# Nanobody variants against a Desulfovibrio tetratricopeptide repeat protein

The target is a tetratricopeptide repeat protein from Desulfovibrio, possibly a single domain of it.

Target sequence: MSEPRTPCPGRCRTLRLVGSLCRGGMRLFDNDESVLAERMQRQALVLVAELGGMPVLEAKIRNNLGVILTCSGRLDEAEAELGRALELIRARIGDGNRVHQIVRMNLRTTLNRQLDRQMGPILAAAV

Starting nanobody, numbered sequentially along the chain: QVQLQESGGGLVQPGGSLRLSCAASGTILSSNRPGWYRQAPGKERELVASILPSGITIYAESVEGRFTISRDNVKNTLYLQMNSLKPEDTAMYYCRDRNSNSWGQGTQVTVSS

Here is the predicted structure of the unmutated complex.
């Protein structure tokens, strides 16, 4: 019978920080700062876990991380992140939505890159 | 040694169906990342369908809704059910397990009237 004791100013601040890390990290990625971009996505994941789990937000962050990893040629790691993102989205909101379609497209790209073993720009959509 | 053997290909009319099989030995498909790939004449090999360790299936956009990947853990066999076949599905189809980096020899699928 425990109620939240605060109006959640800390939770709201943390959620805004997650958003800033996600968007800021992808801007850095767009400017070839992939190492920093990855670190920002991973920090966003830590914060989401501390908030008690937010599956769709987690999936969006893992999608961004997967895109960064694919472009960096870390294809097995990218597949793991994108696969986890798809699992989370499907479990919460199904597979007939735009977020699932984008993550599926990005995973397909990663799998094709594994097939080709070639380095190149990845034209993938962040969610 | 890991061996993958495809079967089930053939000649079929547009709109028809085929079921491809890939029998595996020397590896356990249920623990791995198996998939189907295809190569049409004059084109690069492309992913058709894959099944992730979680059981999530991924399909090429051109076959989504028409093809279904599955596996039989007792027989250690990967399947591709291909429905509503089109001439553009004509290709050599390959089974691959990405964990073992093994390919099968391929089975030809030809869709023509």
């Amino acid at each position: 019978m425990s109620e939240p004791r605060t109006p959640c100013p800390g939770r709201c601040r943390t959620l805004r920080l997650v958003g800033s890390l996600c968007r800021g990290g992808m801007r850095l990625f767009d400017n070839d700062e992939s190492v920093l971009a990855e670190r920002m996505q991973r920090q966003a994941l830590v914060l989401v876990a501390e908030l008690g789990g937010m599956p769709v937000l987690e999936a969006k962050i893992r999608n961004n991380l997967g895109v960064i990893l694919t472009c960096s040629g870390r294809l097995d790691e990218a597949e793991a992140e994108l696969g986890r993102a798809l699992e989370l989205i499907r479990a919460r909101i199904g597979d007939g939505n735009r977020v699932h379609q984008i993550v599926r497209m990005n995973l397909r790209t990663t799998l094709n890159r594994q097939l080709d073993r070639q380095m190149g720009p990845i034209l993938a959509a962040a969610v | 040694q890991v061996q993958l053997q495809e079967s089930g290909g053939g000649l079929v009319q547009p709109g028809g169906s085929l079921r491809l099989s890939c029998a595996a030995s020397g590896t356990i498909l249920s623990s791995n990342r198996p998939g189907w790939y295809r190569q049409a004449p004059g084109k690069e090999r492309e992913l058709v369908a894959s099944i992730l360790p979680s059981g999530i299936t991924i399909y090429a956009e051109s076959v989504e809704g028409r093809f279904t990947i599955s596996r039989d853990n007792v027989k250690n066999t990967l399947y591709l059910q291909m429905n509503s076949l089109k001439p553009e599905d004509t290709a050599m189809y390959y089974c691959r397990d990405r964990n073992s980096n093994s390919w099968g020899q391929g089975t030809q699928v030809t869709v023509s009237s």

All structures and binding effects here are computed rather than measured, so experiments could show something different.

## 1. R to G at position 98

The starting nanobody is the first template. Its R98, in CDR3, forms a salt bridge with target E79 and a hydrogen bond with target Q114. Replacing it with G is predicted to weaken affinity greatly, and the template stays. No reliable complex emerges. Glycine removes both side-chain interactions and loosens the backbone, either of which could explain the loss.

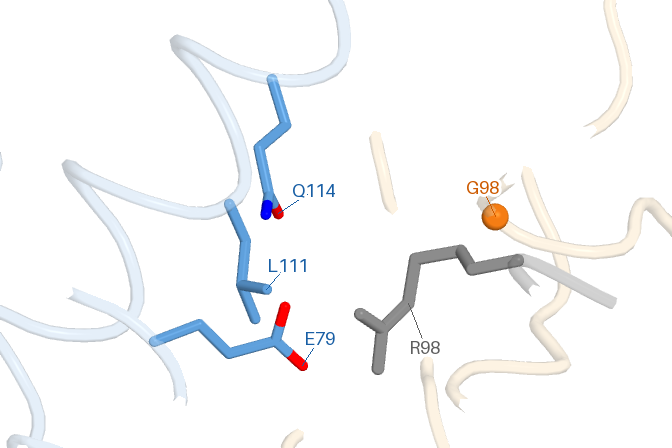
R to G at position 98 near target E79, L111 and Q114, with the old side chain gray, the new one orange and target residues blue. The close-ups each come from a single predicted structure, whose polar contacts are dashed; the description keeps to bonds found in a majority of the models.

## 2. R to L at position 33, N to D at position 101

Binder R33, in CDR1, also pairs with target E79, while N101, in CDR3, has no persistent contact. The replacements are expected to weaken the complex and are dropped. L33 rests against target E79, L107 and L111, and D101 hydrogen-bonds to target Q118. Binder L47 and L52 also gain contacts. These additions may not make up for the lost salt bridge.

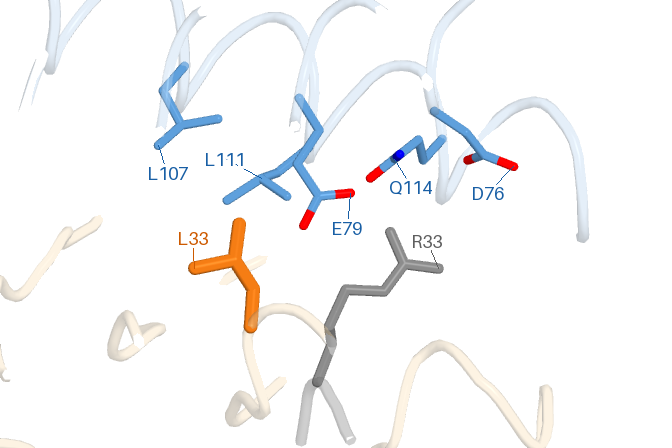
R to L at position 33, with target E79, L107 and L111.

## 3. S to N at position 54, R to K at position 98

Binder S54, in CDR2, only grazes target E87, and R98 engages target E79 and Q114. The modelled consequence for complex formation is a gain, making this candidate the template.

N54 hydrogen-bonds to the backbone of target G83. K98 forms salt bridges with both D76 and E79 of the target, plus a backbone hydrogen bond to Q118. Binder R33 takes over the bond to Q114, while I56 loses target L86 and E64 loses target R104. The richer polar network probably outweighs those losses, though neither replacement can be credited alone.

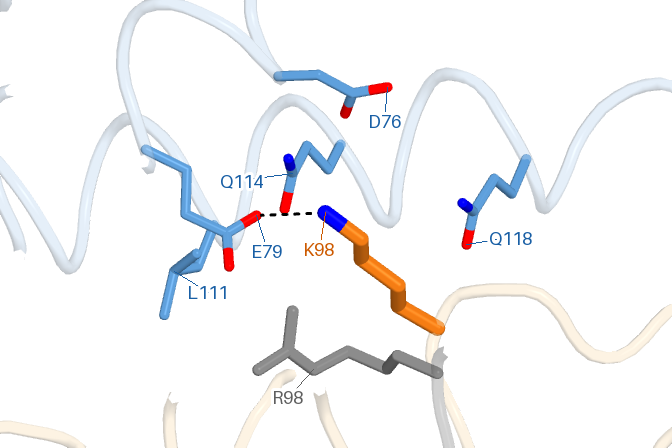
R to K at position 98, with target D76, E79, Q114 and Q118.

## 4. N to I at position 54, I to V at position 58

Binder N54 bonds to target G83, and I58, in CDR2, sits against target R104, L107, R108 and L111. The predicted outcome for binding is a steep decline, so the template stands. The candidate has no dependable pose. Isoleucine cannot make a side-chain hydrogen bond, and valine may underfill the space at 58.

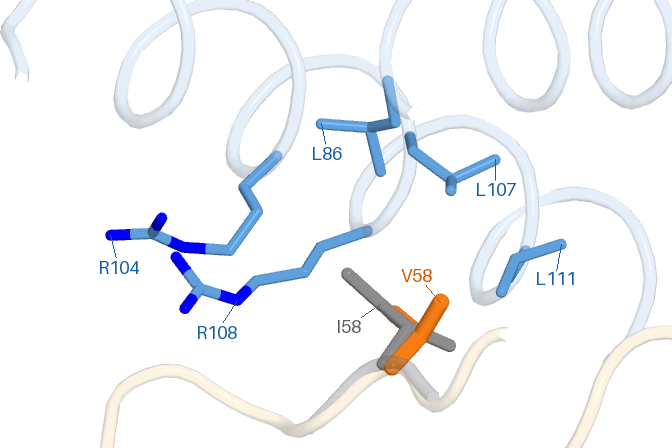
I to V at position 58, overlaid on the template's pose, with target R104, L107, R108 and L111.

## 5. R to I at position 33, N to A at position 54

Binder R33 engages target E79 and Q114, and N54 reaches the target backbone at G83. With these replacements, modelled engagement is severely impaired, and neither is kept. The binder cannot be placed with confidence, plausibly because two polar anchors become hydrocarbon at once.

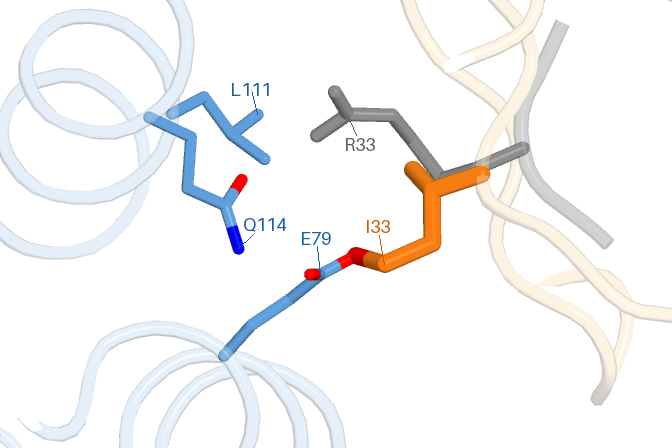
R to I at position 33, with target E79, L111 and Q114.

## 6. I to F at position 58

Binder I58 lies among target L107, L111, R104 and R108. This replacement is predicted to reduce affinity sharply and is discarded. No convincing complex forms. Since phenylalanine is also hydrophobic, the likely problem is shape: a broad, rigid ring may not fit where a branched chain does.

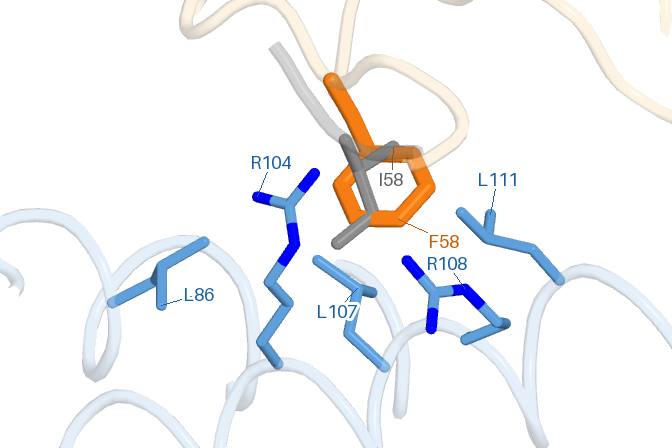
I to F at position 58, with target R104, L107, R108 and L111.

## 7. Y to R at position 59, R to K at position 96

Binder Y59, in CDR2, makes a backbone hydrogen bond to target R108, and R96, in CDR3, hydrogen-bonds to target Q118. The pair is expected to weaken the complex greatly, leaving the template in place. The pose becomes uncertain. R59 may bring positive charge too near target R104 and R108, whereas K96 preserves the existing charge.

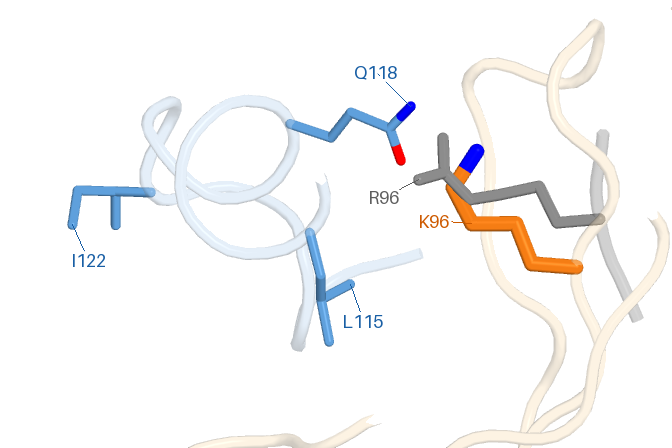
R to K at position 96, with target L115, Q118 and I122.

## 8. R to Y at position 33, R to S at position 96

Binder R33 contacts target E79 and Q114, and R96 contacts target Q118. Complex formation suffers a large computed loss, and the template is retained. No binding geometry is trustworthy. Tyrosine cannot form the salt bridge, and serine is probably too short to reach Q118.

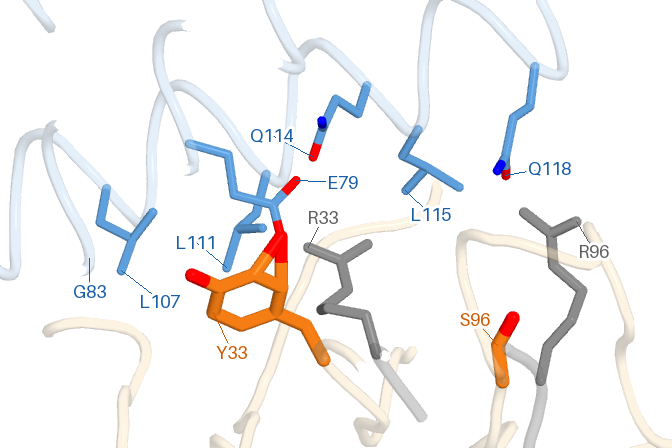
R to Y at position 33 and R to S at position 96, with target E79, Q114 and Q118.

## 9. P to K at position 53

Binder P53, in CDR2, makes only marginal contact with target E79. Predicted binding declines steeply, and the replacement is dropped. Despite offering a positive charge near an acid, the candidate finds no reliable pose. The contacts do not explain this, but proline may be holding the loop in shape.

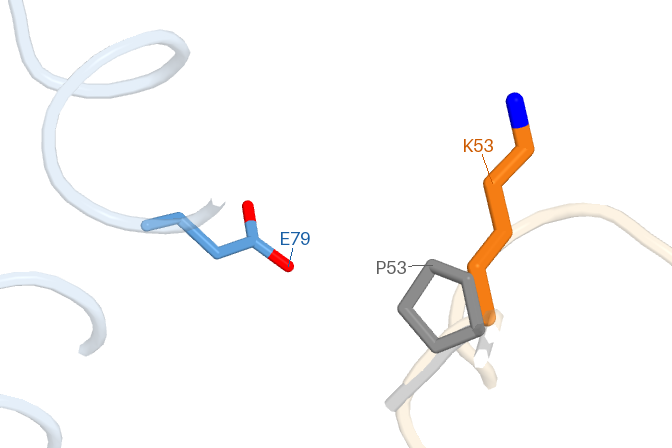
P to K at position 53, with target E79.

## 10. I to Y at position 56, R to K at position 96

Binder I56, in CDR2, rests on target E87, and R96 bonds to target Q118. Engagement is predicted to be enhanced, and both replacements enter the template. Y56 lies against target L86 and R90 and hydrogen-bonds to H100, while K96 keeps the bond to Q118. The ring's wider reach may help, but its share is not isolated. K96 is evidently tolerated here, which points toward R59 as the problem in candidate 7.

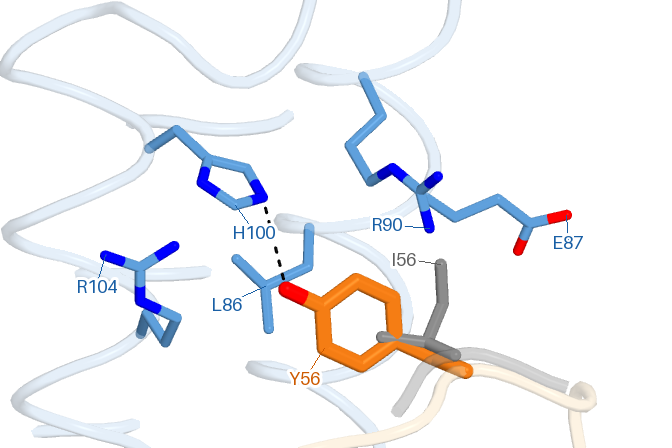
I to Y at position 56, with target L86, E87, R90 and H100.

## 11. Y to M at position 56, I to A at position 58

Binder Y56 touches target L86, R90 and H100, and I58 touches target R104, L107 and R108. The replacements greatly weaken predicted affinity and are not adopted. No credible pose remains. Alanine probably leaves a gap at 58, although the effect of methionine cannot be separated.

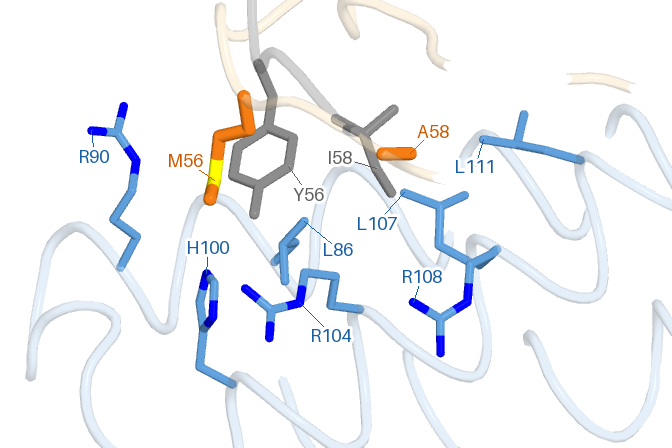
Y to M at position 56 and I to A at position 58, with target L86, R90, H100 and L107.

## 12. L to W at position 52, K to L at position 96

Binder L52, in CDR2, sits on target L107, and K96 bonds to target Q118. The complex is expected to weaken, so the template stays. W52 covers target E79, L107 and L111 and hydrogen-bonds to E79, but L96 has no lasting contact. Binder Y56 trades its bond with target H100 for one with R104, which also bonds to the backbone of binder T57. Losing the Q118 bond, or shifting CDR2 to accommodate tryptophan, may cost more than the new contacts return.

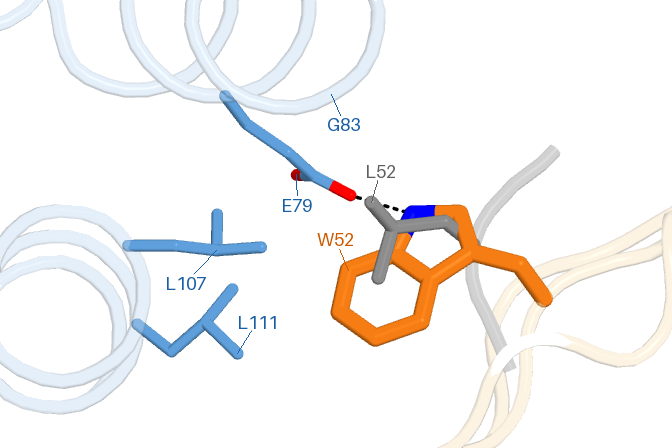
L to W at position 52, with target E79, L107 and L111.

## 13. L to H at position 52, P to S at position 53

Binder L52 contacts target L107, and P53 just brushes target E79. The modelled consequence is a large loss, and neither replacement is carried forward. The binder has no well-defined placement. Histidine is a more polar partner for L107, and serine may relax the loop.

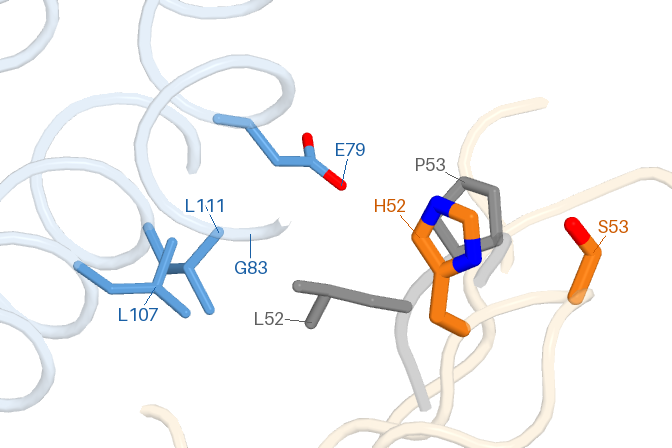
L to H at position 52 and P to S at position 53, overlaid on the template's pose, with target E79 and L107.

## 14. Y to I at position 56, K to R at position 98

Binder Y56 meets target L86, R90 and H100, while K98 bridges target D76 and E79. Computed binding declines sharply, and the template is unchanged. No reliable complex is found, although both residues were present in the starting nanobody. The contacts offer no clear explanation, and the effect may depend on the accompanying N54 and K96.

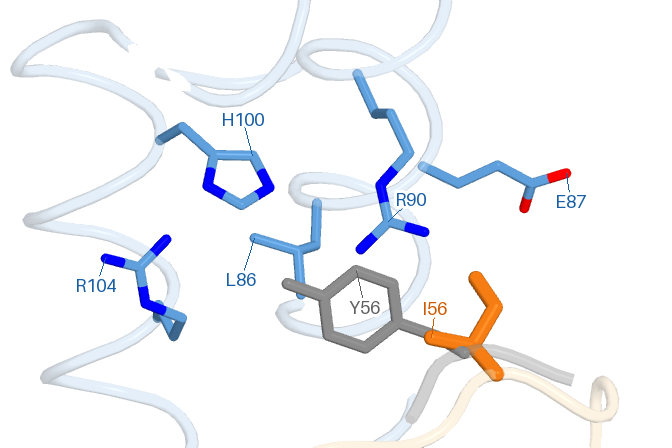
Y to I at position 56, with target L86, E87, R90 and H100.

## 15. R to H at position 33, Y to N at position 56

Binder R33 engages target E79, L111 and Q114, and Y56 engages target L86, R90 and H100. Predicted engagement is badly impaired, so the candidate is set aside. Its pose is unresolved. Short and mostly neutral, histidine is probably a poor partner for E79, and asparagine offers L86 little nonpolar surface.

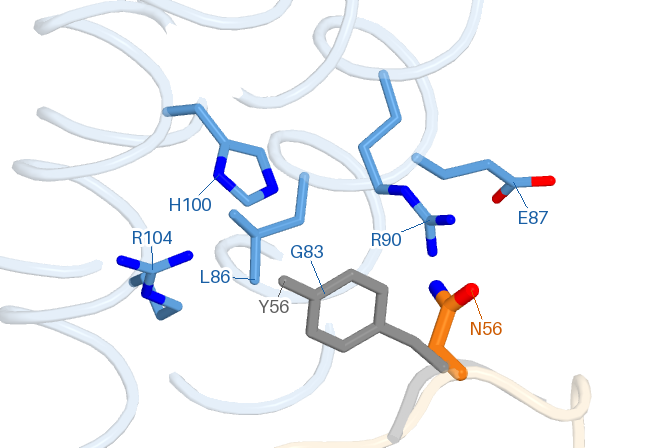
Y to N at position 56, overlaid on the template's pose, with target L86, R90 and H100.

## 16. R to T at position 33, K to R at position 98

Binder R33 and K98 both pair with target E79, and K98 also reaches target D76. Predicted affinity falls greatly, and the template holds. The model settles on no complex. Threonine lacks the charge and reach of R33, and arginine at 98 may fit the acidic pair less well than lysine.

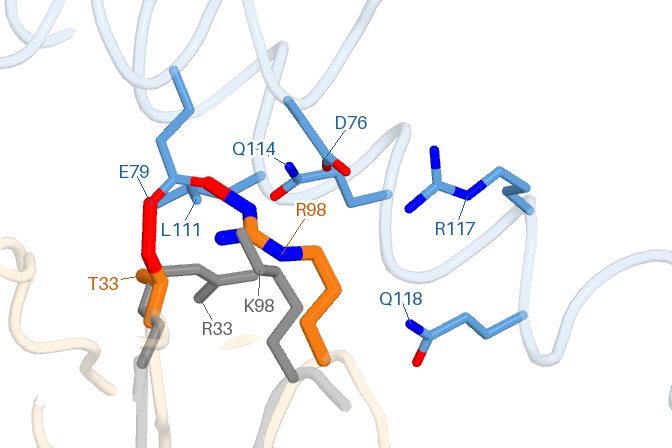
K to R at position 98 and R to T at position 33, with target D76, E79 and Q114.

## 17. Y to V at position 56

Binder Y56 lies on target L86 and R90 and bonds to H100. This replacement is expected to strengthen the complex, and it joins the template. V56 nestles against target L86 and E87, and binder L52 gains contact with target E79. The H100 bond is therefore dispensable in the model. A compact side chain may let CDR2 seat more closely.

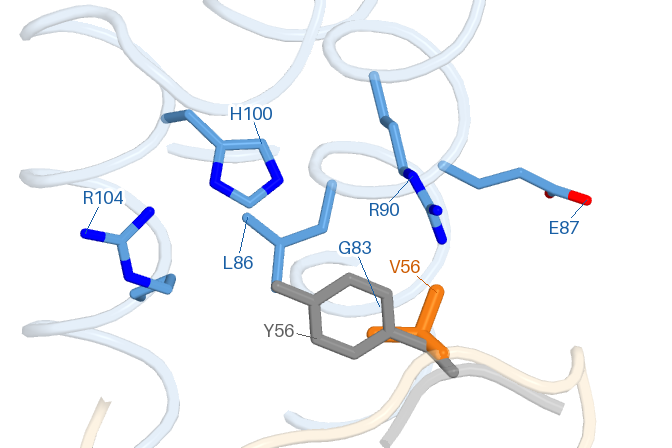
Y to V at position 56, with target L86, E87, R90 and H100.

## 18. N to D at position 54

Binder N54 hydrogen-bonds to the backbone of target G83. Complex formation shows a large predicted loss, and the replacement is rejected. No dependable pose survives. Aspartate is similar in size, but it probably cannot donate the hydrogen bond, and its charge may be repelled by target E87.

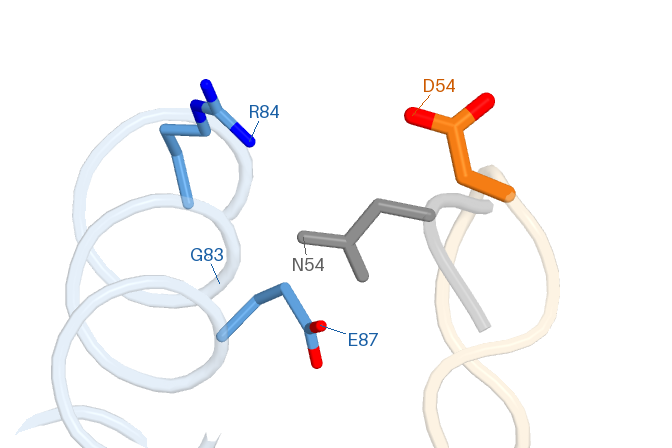
N to D at position 54, with target G83, R84 and E87.

## 19. P to V at position 34, I to F at position 58

Binder P34, in CDR1, has no consistent target contact, and I58 sits against target R104, L107, R108 and L111. The predicted outcome is a steep decline, and the template stays. The binder again lacks a credible pose. F58 alone had this effect in candidate 6, so little can be inferred about V34.

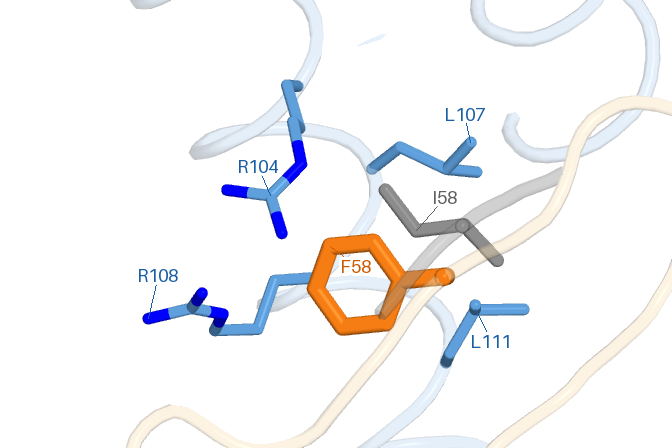
I to F at position 58, with target R104, L107, R108 and L111.

## What the predictions favor against this target

Candidate 17 is the best design overall, with a confidently modelled interface and far better predicted binding than the start. It carries S to N at position 54, I to V at position 56, R to K at position 96 and R to K at position 98.

Final sequence: QVQLQESGGGLVQPGGSLRLSCAASGTILSSNRPGWYRQAPGKERELVASILPNGVTIYAESVEGRFTISRDNVKNTLYLQMNSLKPEDTAMYYCKDKNSNSWGQGTQVTVSS

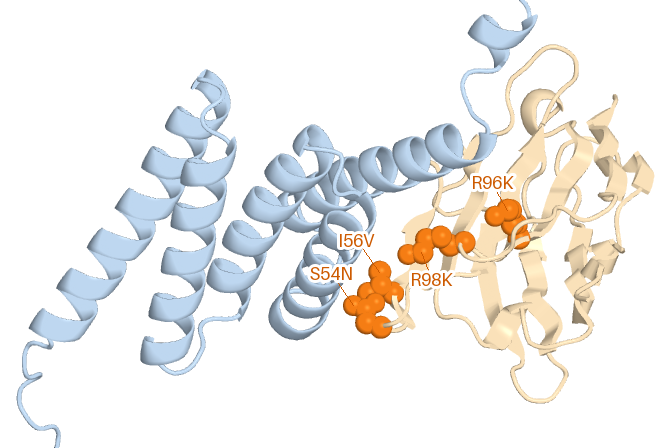
The whole final complex, with the target pale blue, the binder pale orange and side chains that differ from the start as orange spheres.

The predictions favor long, positive side chains facing the target's acidic D76 and E79, supplied by binder R33 and K98. Binder K96 adds a hydrogen bond to target Q118. Every candidate lacking a positive residue at one of these positions fares worse, though most carry a second replacement.

In CDR2, the models favor aliphatic residues of matching size against the target's helices: L52 on L107, compact V56 on L86 and E87, and I58 among R104, L107, R108 and L111. Neutral N54 suits the target backbone at G83, and P53 and Y59 are best retained.

Binder framework residues Y37, L47 and W103 cover target L111, L115 and M119, while binder E64 pairs with target R104 and R108. These positions remain untested, as does binder E44, which lies near the like-charged target D116.

The clearest things to avoid, each isolated by a single replacement, are glycine at 98, phenylalanine at 58, lysine at 53 and aspartate at 54. Overall, the predictions favor matched charge and close fit over extra bulk or additional contacts.